The target was a bacterial type II toxin-antitoxin system RelE/ParE family toxin.

Target sequence (residues cited without a prefix): MPFEIILAPEANADLRGIRAFHRAEILGAIDSHLQYAPTNLSRSRIKRLRLIDSPAYRLRVGDYRVYYDVNDDAQTVNILRVIHKGDSARYLGEAGGDA

Starting antibody Fv (chains H: and L:, each numbered sequentially): VH: EVQLVESGGGLIQPGGSLRLSCAASGLTFSKSGMSWVRQAPGKGLEWVSVIEPKGKTGYADSVKGRFTISRDNSKNTLYLQMNSLRAEDTAVYYCARTLGLFDSWGQGTLVTVSS VL: DIQMTQSPSSLSASVGDRVTITCQASQDINGWLNWYQQKPGKAPKLLIYDDTTLATGVPSRFSGSGSGTDFTFTISSLQPEDIATYYCQQSDSYPFTFGQGTRLEIK

Predicted complex (target, then binder):
Amino acid sequence: MPFEIILAPEANADLRGIRAFHRAEILGAIDSHLQYAPTNLSRSRIKRLRLIDSPAYRLRVGDYRVYYDVNDDAQTVNILRVIHKGDSARYLGEAGGDA
Amino acid sequence: EVQLVESGGGLIQPGGSLRLSCAASGLTFSKSGMSWVRQAPGKGLEWVSVIEPKGKTGYADSVKGRFTISRDNSKNTLYLQMNSLRAEDTAVYYCARTLGLFDSWGQGTLVTVSS
Amino acid sequence: DIQMTQSPSSLSASVGDRVTITCQASQDINGWLNWYQQKPGKAPKLLIYDDTTLATGVPSRFSGSGSGTDFTFTISSLQPEDIATYYCQQSDSYPFTFGQGTRLEIK
Repeated sequence: MPFEIILAPEANADLRGIRAFHRAEILGAIDSHLQYAPTNLSRSRIKRLRLIDSPAYRLRVGDYRVYYDVNDDAQTVNILRVIHKGDSARYLGEAGGDA
Repeated sequence: EVQLVESGGGLIQPGGSLRLSCAASGLTFSKSGMSWVRQAPGKGLEWVSVIEPKGKTGYADSVKGRFTISRDNSKNTLYLQMNSLRAEDTAVYYCARTLGLFDSWGQGTLVTVSS
Repeated sequence: DIQMTQSPSSLSASVGDRVTITCQASQDINGWLNWYQQKPGKAPKLLIYDDTTLATGVPSRFSGSGSGTDFTFTISSLQPEDIATYYCQQSDSYPFTFGQGTRLEIK
């Protein structure tokens, strides 16, 4: 019962700005970790973000963070953004309502 | 920029009640988790309570049943209702925006519980 | 509840020294560890989140590392303006908990 992985336009744009080696690593991790168990919280890989409405989850891939929501009814994973770790606080601030 | 301003602190007798307020600006308030964090004079930081954007709440064991966190998104205001106050509740109370980390803090309001 | 234990409780060091503060969690916190600086009379300031990531505008002399339950905060070359109390904090699960703090002074 694999989930369908859907990349938002913003996430596609993020990936296009990332070097090909890192982009391939990120896409591989999305496929391997999010197709079957996108809500299985791992110790250092997947975290649930309870303190913002969306995104609800984060996947760590090296120095990158993949932010996504999961729709269990539709069996989809919606990849919203792919953010370098140094920009994560700014992105999370925006998701939490920063102007 | 996010700004948080606490108010409502003061001197109260043991067993009394007090309501703290935190006015927020510079953000879409309803999208953020918010916490109260306190610091007794000369002591360390203690997390008191959180309210998530969707309304779920959490409390430190030391305040459960006595304190109630709430928010009014139409007023961009966070509240802490403190009942059955004790001397050990004496502290500076900070309001903090919470995204899994406390990235914005108010300047604090002092609550003193003394007879 | 997850207890956070900092060491040392206080320390004194000279300008230019390497300073190390440790933080131990009572259970694995999955790298959800933050570090704060608090100067007297001021609110705390976030320095490091997610164990190793510097907050915006924080000087590169500050760093964090660790794994599992054991975390380290380092100032590579102590500056006079670094006089403060430092706190670790876990954000893995409620209740969120802080270490008891480490007061840092300049000799």

All structures and outcomes here came from a prediction model rather than measurement, and real binding may differ.

## Variant 1

With H:K31T in CDR-H1 and H:E52Q in CDR-H2, predicted affinity fell sharply. H:Lys31 had rested against the target's Gly96 and Gly97, while H:Glu52 had grazed Arg50 and Leu51. The variant could not be placed reliably, so the cause was unclear. The starting design remained the incumbent.

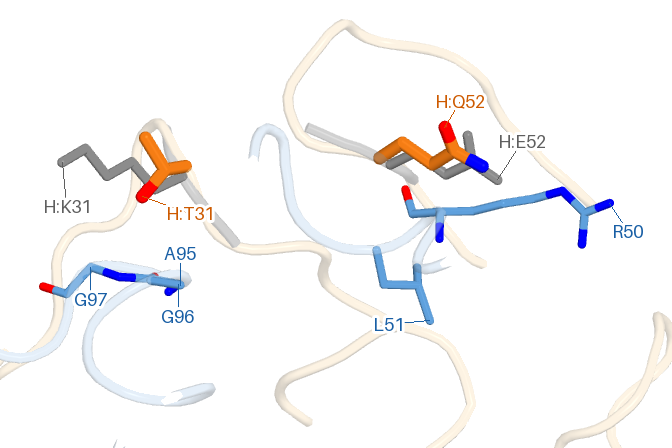
H:K31T and H:E52Q overlaid on the incumbent's pose, with old side chains gray, new ones orange, and target Arg50, Leu51, Gly96 and Gly97 blue. In every panel, a dashed line is a polar contact in that particular model; the text goes by what most predictions agree on, which may be fewer bonds.

## Variant 2

H:L99I in CDR-H3 and L:D28Y in CDR-L1 strengthened the modelled interaction, and both were carried forward. H:Leu99 had packed against Leu92, whereas H:Ile99 also reached Ile52, bridging these hydrophobic target side chains. L:Tyr28 gave up the aspartate's salt bridge to Arg43 and only brushed Ser44, but nearby L:Asn30 and L:Gly31 gained contacts with Lys47. Either mutation could have been responsible.

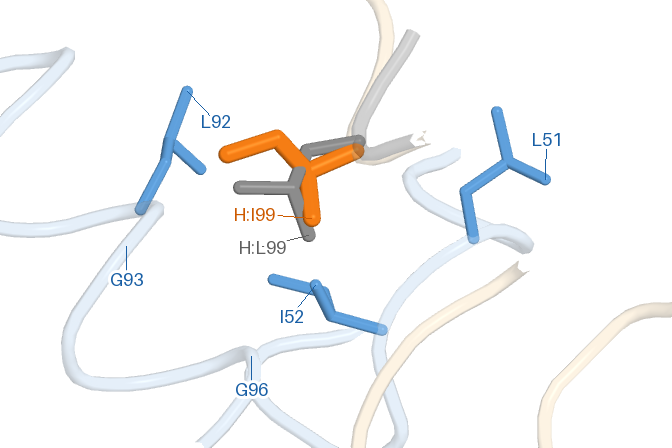
H:L99I beside target Leu51, Ile52 and Leu92.

## Variant 3

Combining H:V50L, H:R97K, H:I99V and L:W32H made the modelled interaction much weaker. No dependable pose emerged. In the incumbent, H:Arg97 of CDR-H3 bonded to both Asp98 and the Gly96 backbone, which lysine may have struggled to match. Smaller residues at H:99 and L:32 may also have thinned the packing.

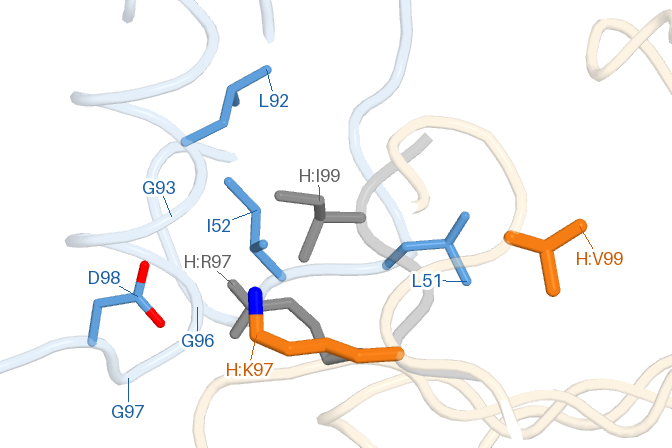
H:I99V and H:R97K overlaid on the incumbent's pose, near target Ile52, Leu92, Gly96 and Asp98.

## Variant 4

H:P53V in CDR-H2 was paired with L:I29Y in CDR-L1, and predicted affinity fell. The proline ring had nestled against Leu51 and Ile52, which valine only skimmed. L:Tyr29 gained a hydrogen bond from its backbone to Arg43, apparently too little to compensate.

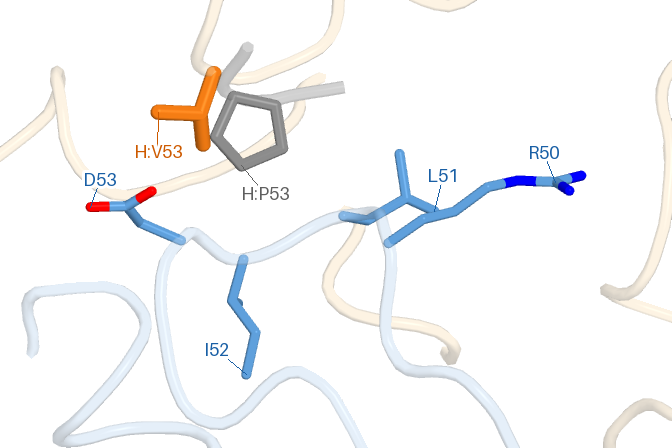
H:P53V beside target Leu51 and Ile52.

## Variant 5

Under H:P53V and the reversion H:I99L, predicted affinity fell steeply. H:Val53 held Ile52 but lost Leu51, and H:Leu99 made only glancing contact with Ile52 and Leu92. L:Asn30 also let go of Lys47. Loosening neighbouring parts of one hydrophobic patch plausibly compounded the damage.

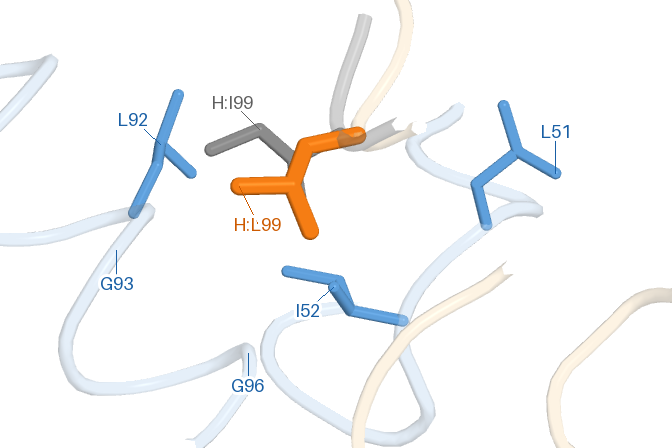
H:I99L among target Leu51, Ile52, Leu92 and Gly93.

## Variant 6

H:I99L together with L:I29Y weakened the modelled interaction. Here leucine retained both Ile52 and Leu92, while the tyrosine hardly reached Arg43. The clearer loss lay further along CDR-L1, where L:Asn30 and L:Gly31 no longer hydrogen-bonded to Lys47, and this may have accounted for the decline.

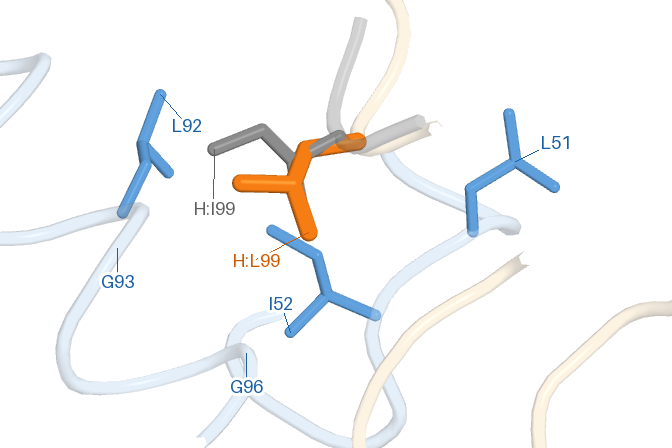
H:I99L with target Ile52, Leu92 and Gly96.

## Variant 7

The mutations H:G33S, L:G31Y, L:T52F and L:F96T brought a large fall in predicted affinity. The glycines, in CDR-H1 and CDR-L1, had made backbone hydrogen bonds to Leu51 and Lys47 respectively, and L:Phe96 had leaned on Leu51. Added side chains may have obstructed the close backbone approaches, but there was no trustworthy pose to confirm it.

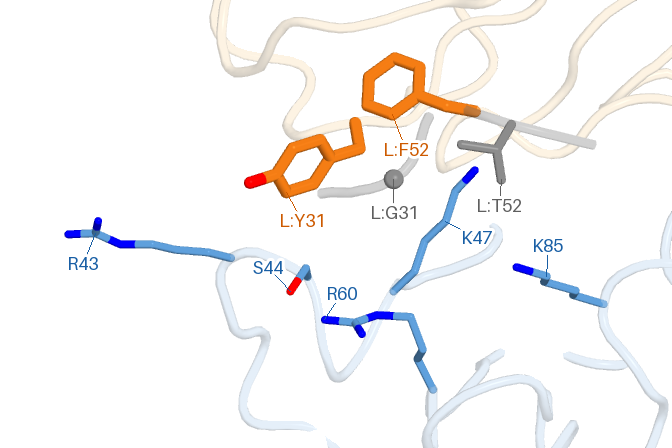
L:G31Y and L:T52F near target Arg43, Lys47 and Lys85.

## Variant 8

When H:I99F in CDR-H3 joined L:Y94W in CDR-L3, the modelled interaction became far weaker. H:Ile99 had fitted against Ile52 and Leu92, and L:Tyr94 had lain at the edge of Arg50 and Leu51. Both replacements were bulkier, suggesting crowding, although the binder's position was too uncertain to tell.

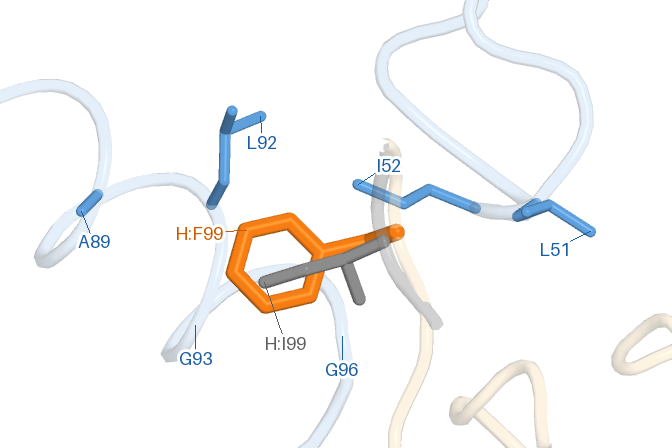
H:I99F near target Ile52, Ala89 and Leu92.

## Variant 9

H:S32I, H:G33A, H:T98I and L:T53N lowered predicted affinity greatly. No reliable complex was obtained. In CDR-H1, isoleucine lacked the hydroxyl with which H:Ser32 had bonded to the Gly96 backbone. The mutations at H:33 and H:98 also added bulk directly beside Leu51, where room may have been scarce.

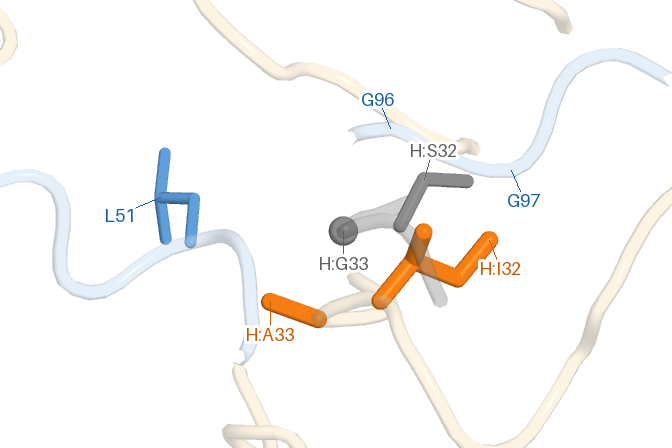
H:S32I and H:G33A with target Leu51, Gly96 and Gly97.

## Variant 10

This variant carried H:T28S, H:I99Q, L:N30L and L:W32H, and its modelled interaction was much weaker. Its contacts could not be read with confidence. Possible causes included a polar glutamine where H:Ile99 had met hydrophobic residues, and removal of the L:Asn30 amide that had bonded to the Ile46 backbone.

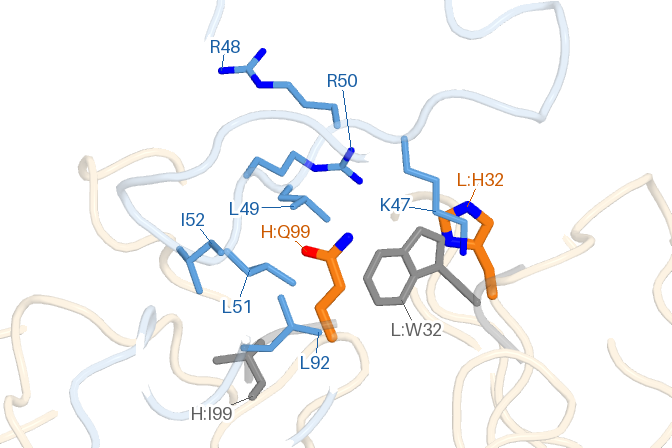
H:I99Q and L:W32H overlaid on the incumbent's pose, near target Lys47, Leu49, Ile52 and Leu92.

## Variant 11

With L:L33F alone, in CDR-L1, predicted affinity rose, and the variant became the incumbent. Neither side chain touched the target steadily, so the effect was probably indirect, perhaps through a shift of the loop. Adjacent L:Trp32 gained packing with Leu92 and L:Asp92 formed a salt bridge to Lys47, while L:Gly31 lost its bond to Lys47 and L:Asp50 its bridge to Arg60.

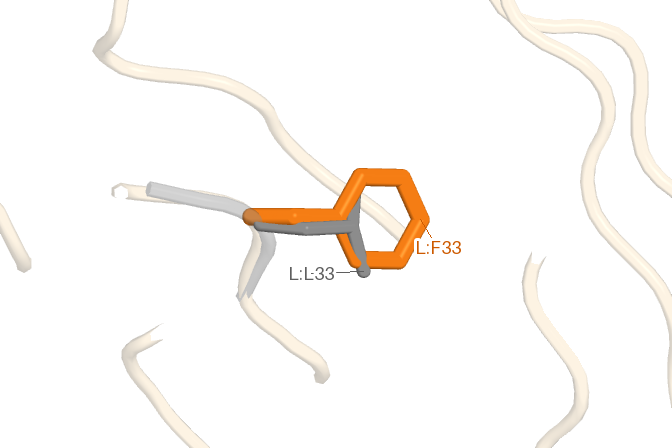
L:L33F, with no target residue close enough to be drawn.

## Variant 12

On its own, H:P53V weakened the modelled interaction. Valine kept Leu51 and Ile52 and added Asp53, so local contacts did not explain the result. Proline's rigidity may have helped shape CDR-H2, consistent with the decline in every variant carrying this valine.

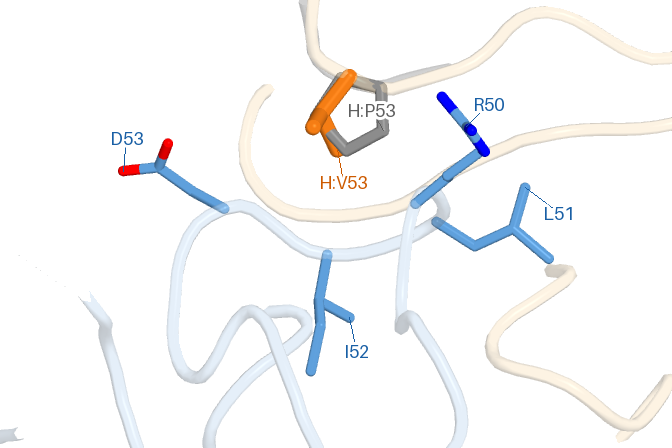
H:P53V near target Leu51, Ile52 and Asp53.

## Variant 13

After H:G100V, H:L101F, L:I29Y and L:Y49W, predicted affinity rose sharply, and all four entered the incumbent. In CDR-H3, H:Val100 supplied a hydrophobic side chain against Leu49, where glycine had merely grazed Leu51. Framework residue L:Trp49 gave up the tyrosine's hydrogen bonds to the Lys85 and Ala89 backbones, but extended its packing along the target helix from Ser88 and Ala89 to Leu92. H:Phe101 and L:Tyr29 made only faint contacts. The added nonpolar packing was a likely explanation, though no mutation was isolated.

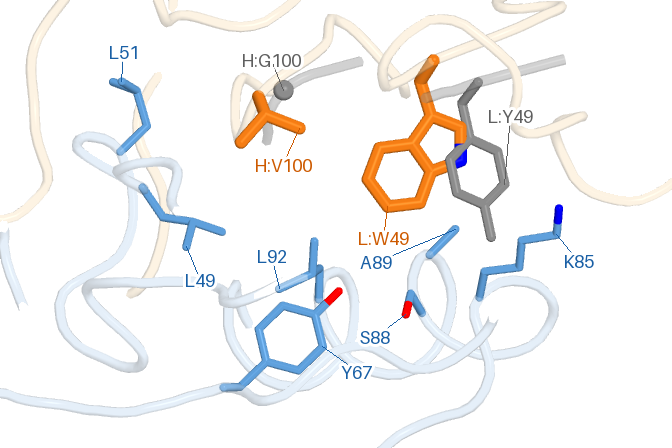
L:Y49W and H:G100V with target Leu49, Ser88, Ala89 and Leu92.

## Variant 14

The reversions H:I99L, H:F101L, L:F33L and L:W49Y left the modelled interaction far weaker. H:Leu99 kept the isoleucine's partners. L:Tyr49 regained a hydrogen bond to the Ala89 backbone but covered neither Ser88 nor Leu92, and CDR-L1 lost contacts with Arg43 and Arg48. Reduced coverage of the helix and the removal of L:Phe33 may both have contributed.

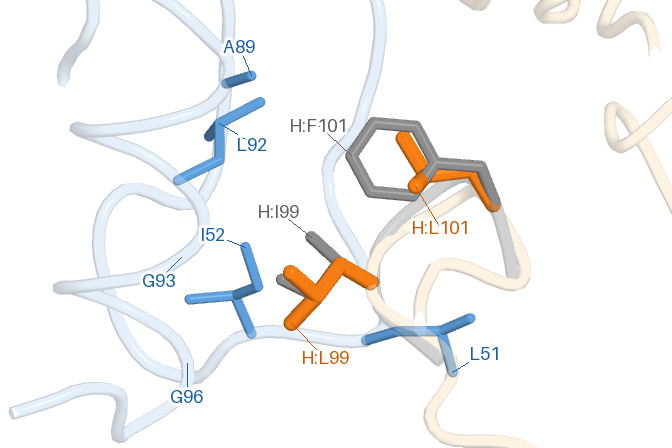
H:I99L and H:F101L near target Ile52, Ala89 and Leu92.

## Variant 15

With H:L27Y, H:G33V, L:W32Y and L:D51E, predicted affinity fell a long way. H:Val33 touched Leu51 but lacked the glycine's backbone hydrogen bond, and its CDR-H1 neighbours lost Gly96. The smaller L:Tyr32 kept Lys47 and Leu49 but lost Arg58 and the bond to the Arg48 backbone. New salt bridges, including L:Glu51 to Lys47, apparently could not offset these losses.

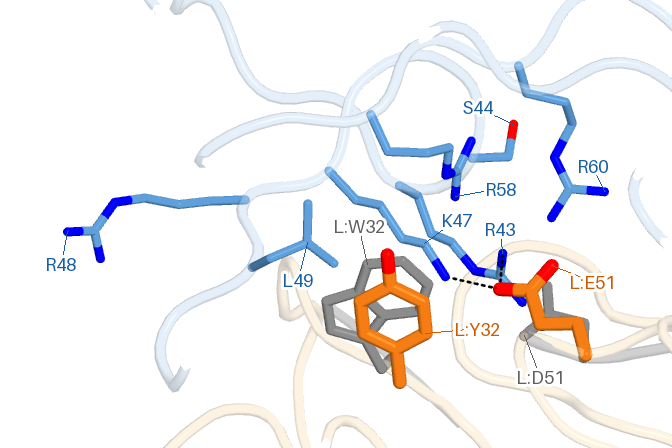
L:W32Y and L:D51E with target Arg43, Lys47, Arg48, Leu49 and Arg58.

## What the predictions favored

Variant 13 was the best design, with predicted affinity far above the start. It carried H:L99I, H:G100V, H:L101F, L:D28Y, L:I29Y, L:L33F and L:Y49W.

Final sequence: VH: EVQLVESGGGLIQPGGSLRLSCAASGLTFSKSGMSWVRQAPGKGLEWVSVIEPKGKTGYADSVKGRFTISRDNSKNTLYLQMNSLRAEDTAVYYCARTIVFFDSWGQGTLVTVSS VL: DIQMTQSPSSLSASVGDRVTITCQASQYYNGWFNWYQQKPGKAPKLLIWDDTTLATGVPSRFSGSGSGTDFTFTISSLQPEDIATYYCQQSDSYPFTFGQGTRLEIK

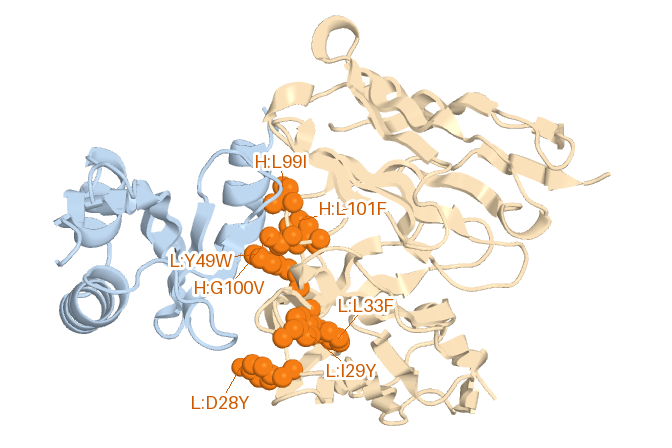
The final complex, with the target pale blue, the binder pale orange and side chains differing from the start as orange spheres.

The predictions favored snug hydrophobic packing over target Leu49, Leu51, Ile52 and Leu92, supplied by proline at H:53, isoleucine at H:99, valine at H:100 and tryptophans at L:32 and L:49. Phenylalanine at L:33 seemed to help indirectly. Around this core, they favored glycine at H:33 for backbone pairing with Leu51, hydrogen-bond donors H:Ser32 and H:Arg97 toward Gly96, and acidic L:Asp50 and L:Asp51 facing the target's basic residues.

The clearest mutation to avoid was H:P53V. Variants that added a side chain at H:33, shrank L:Trp32 or replaced H:Ile99 also consistently lost predicted affinity, although each carried other mutations too.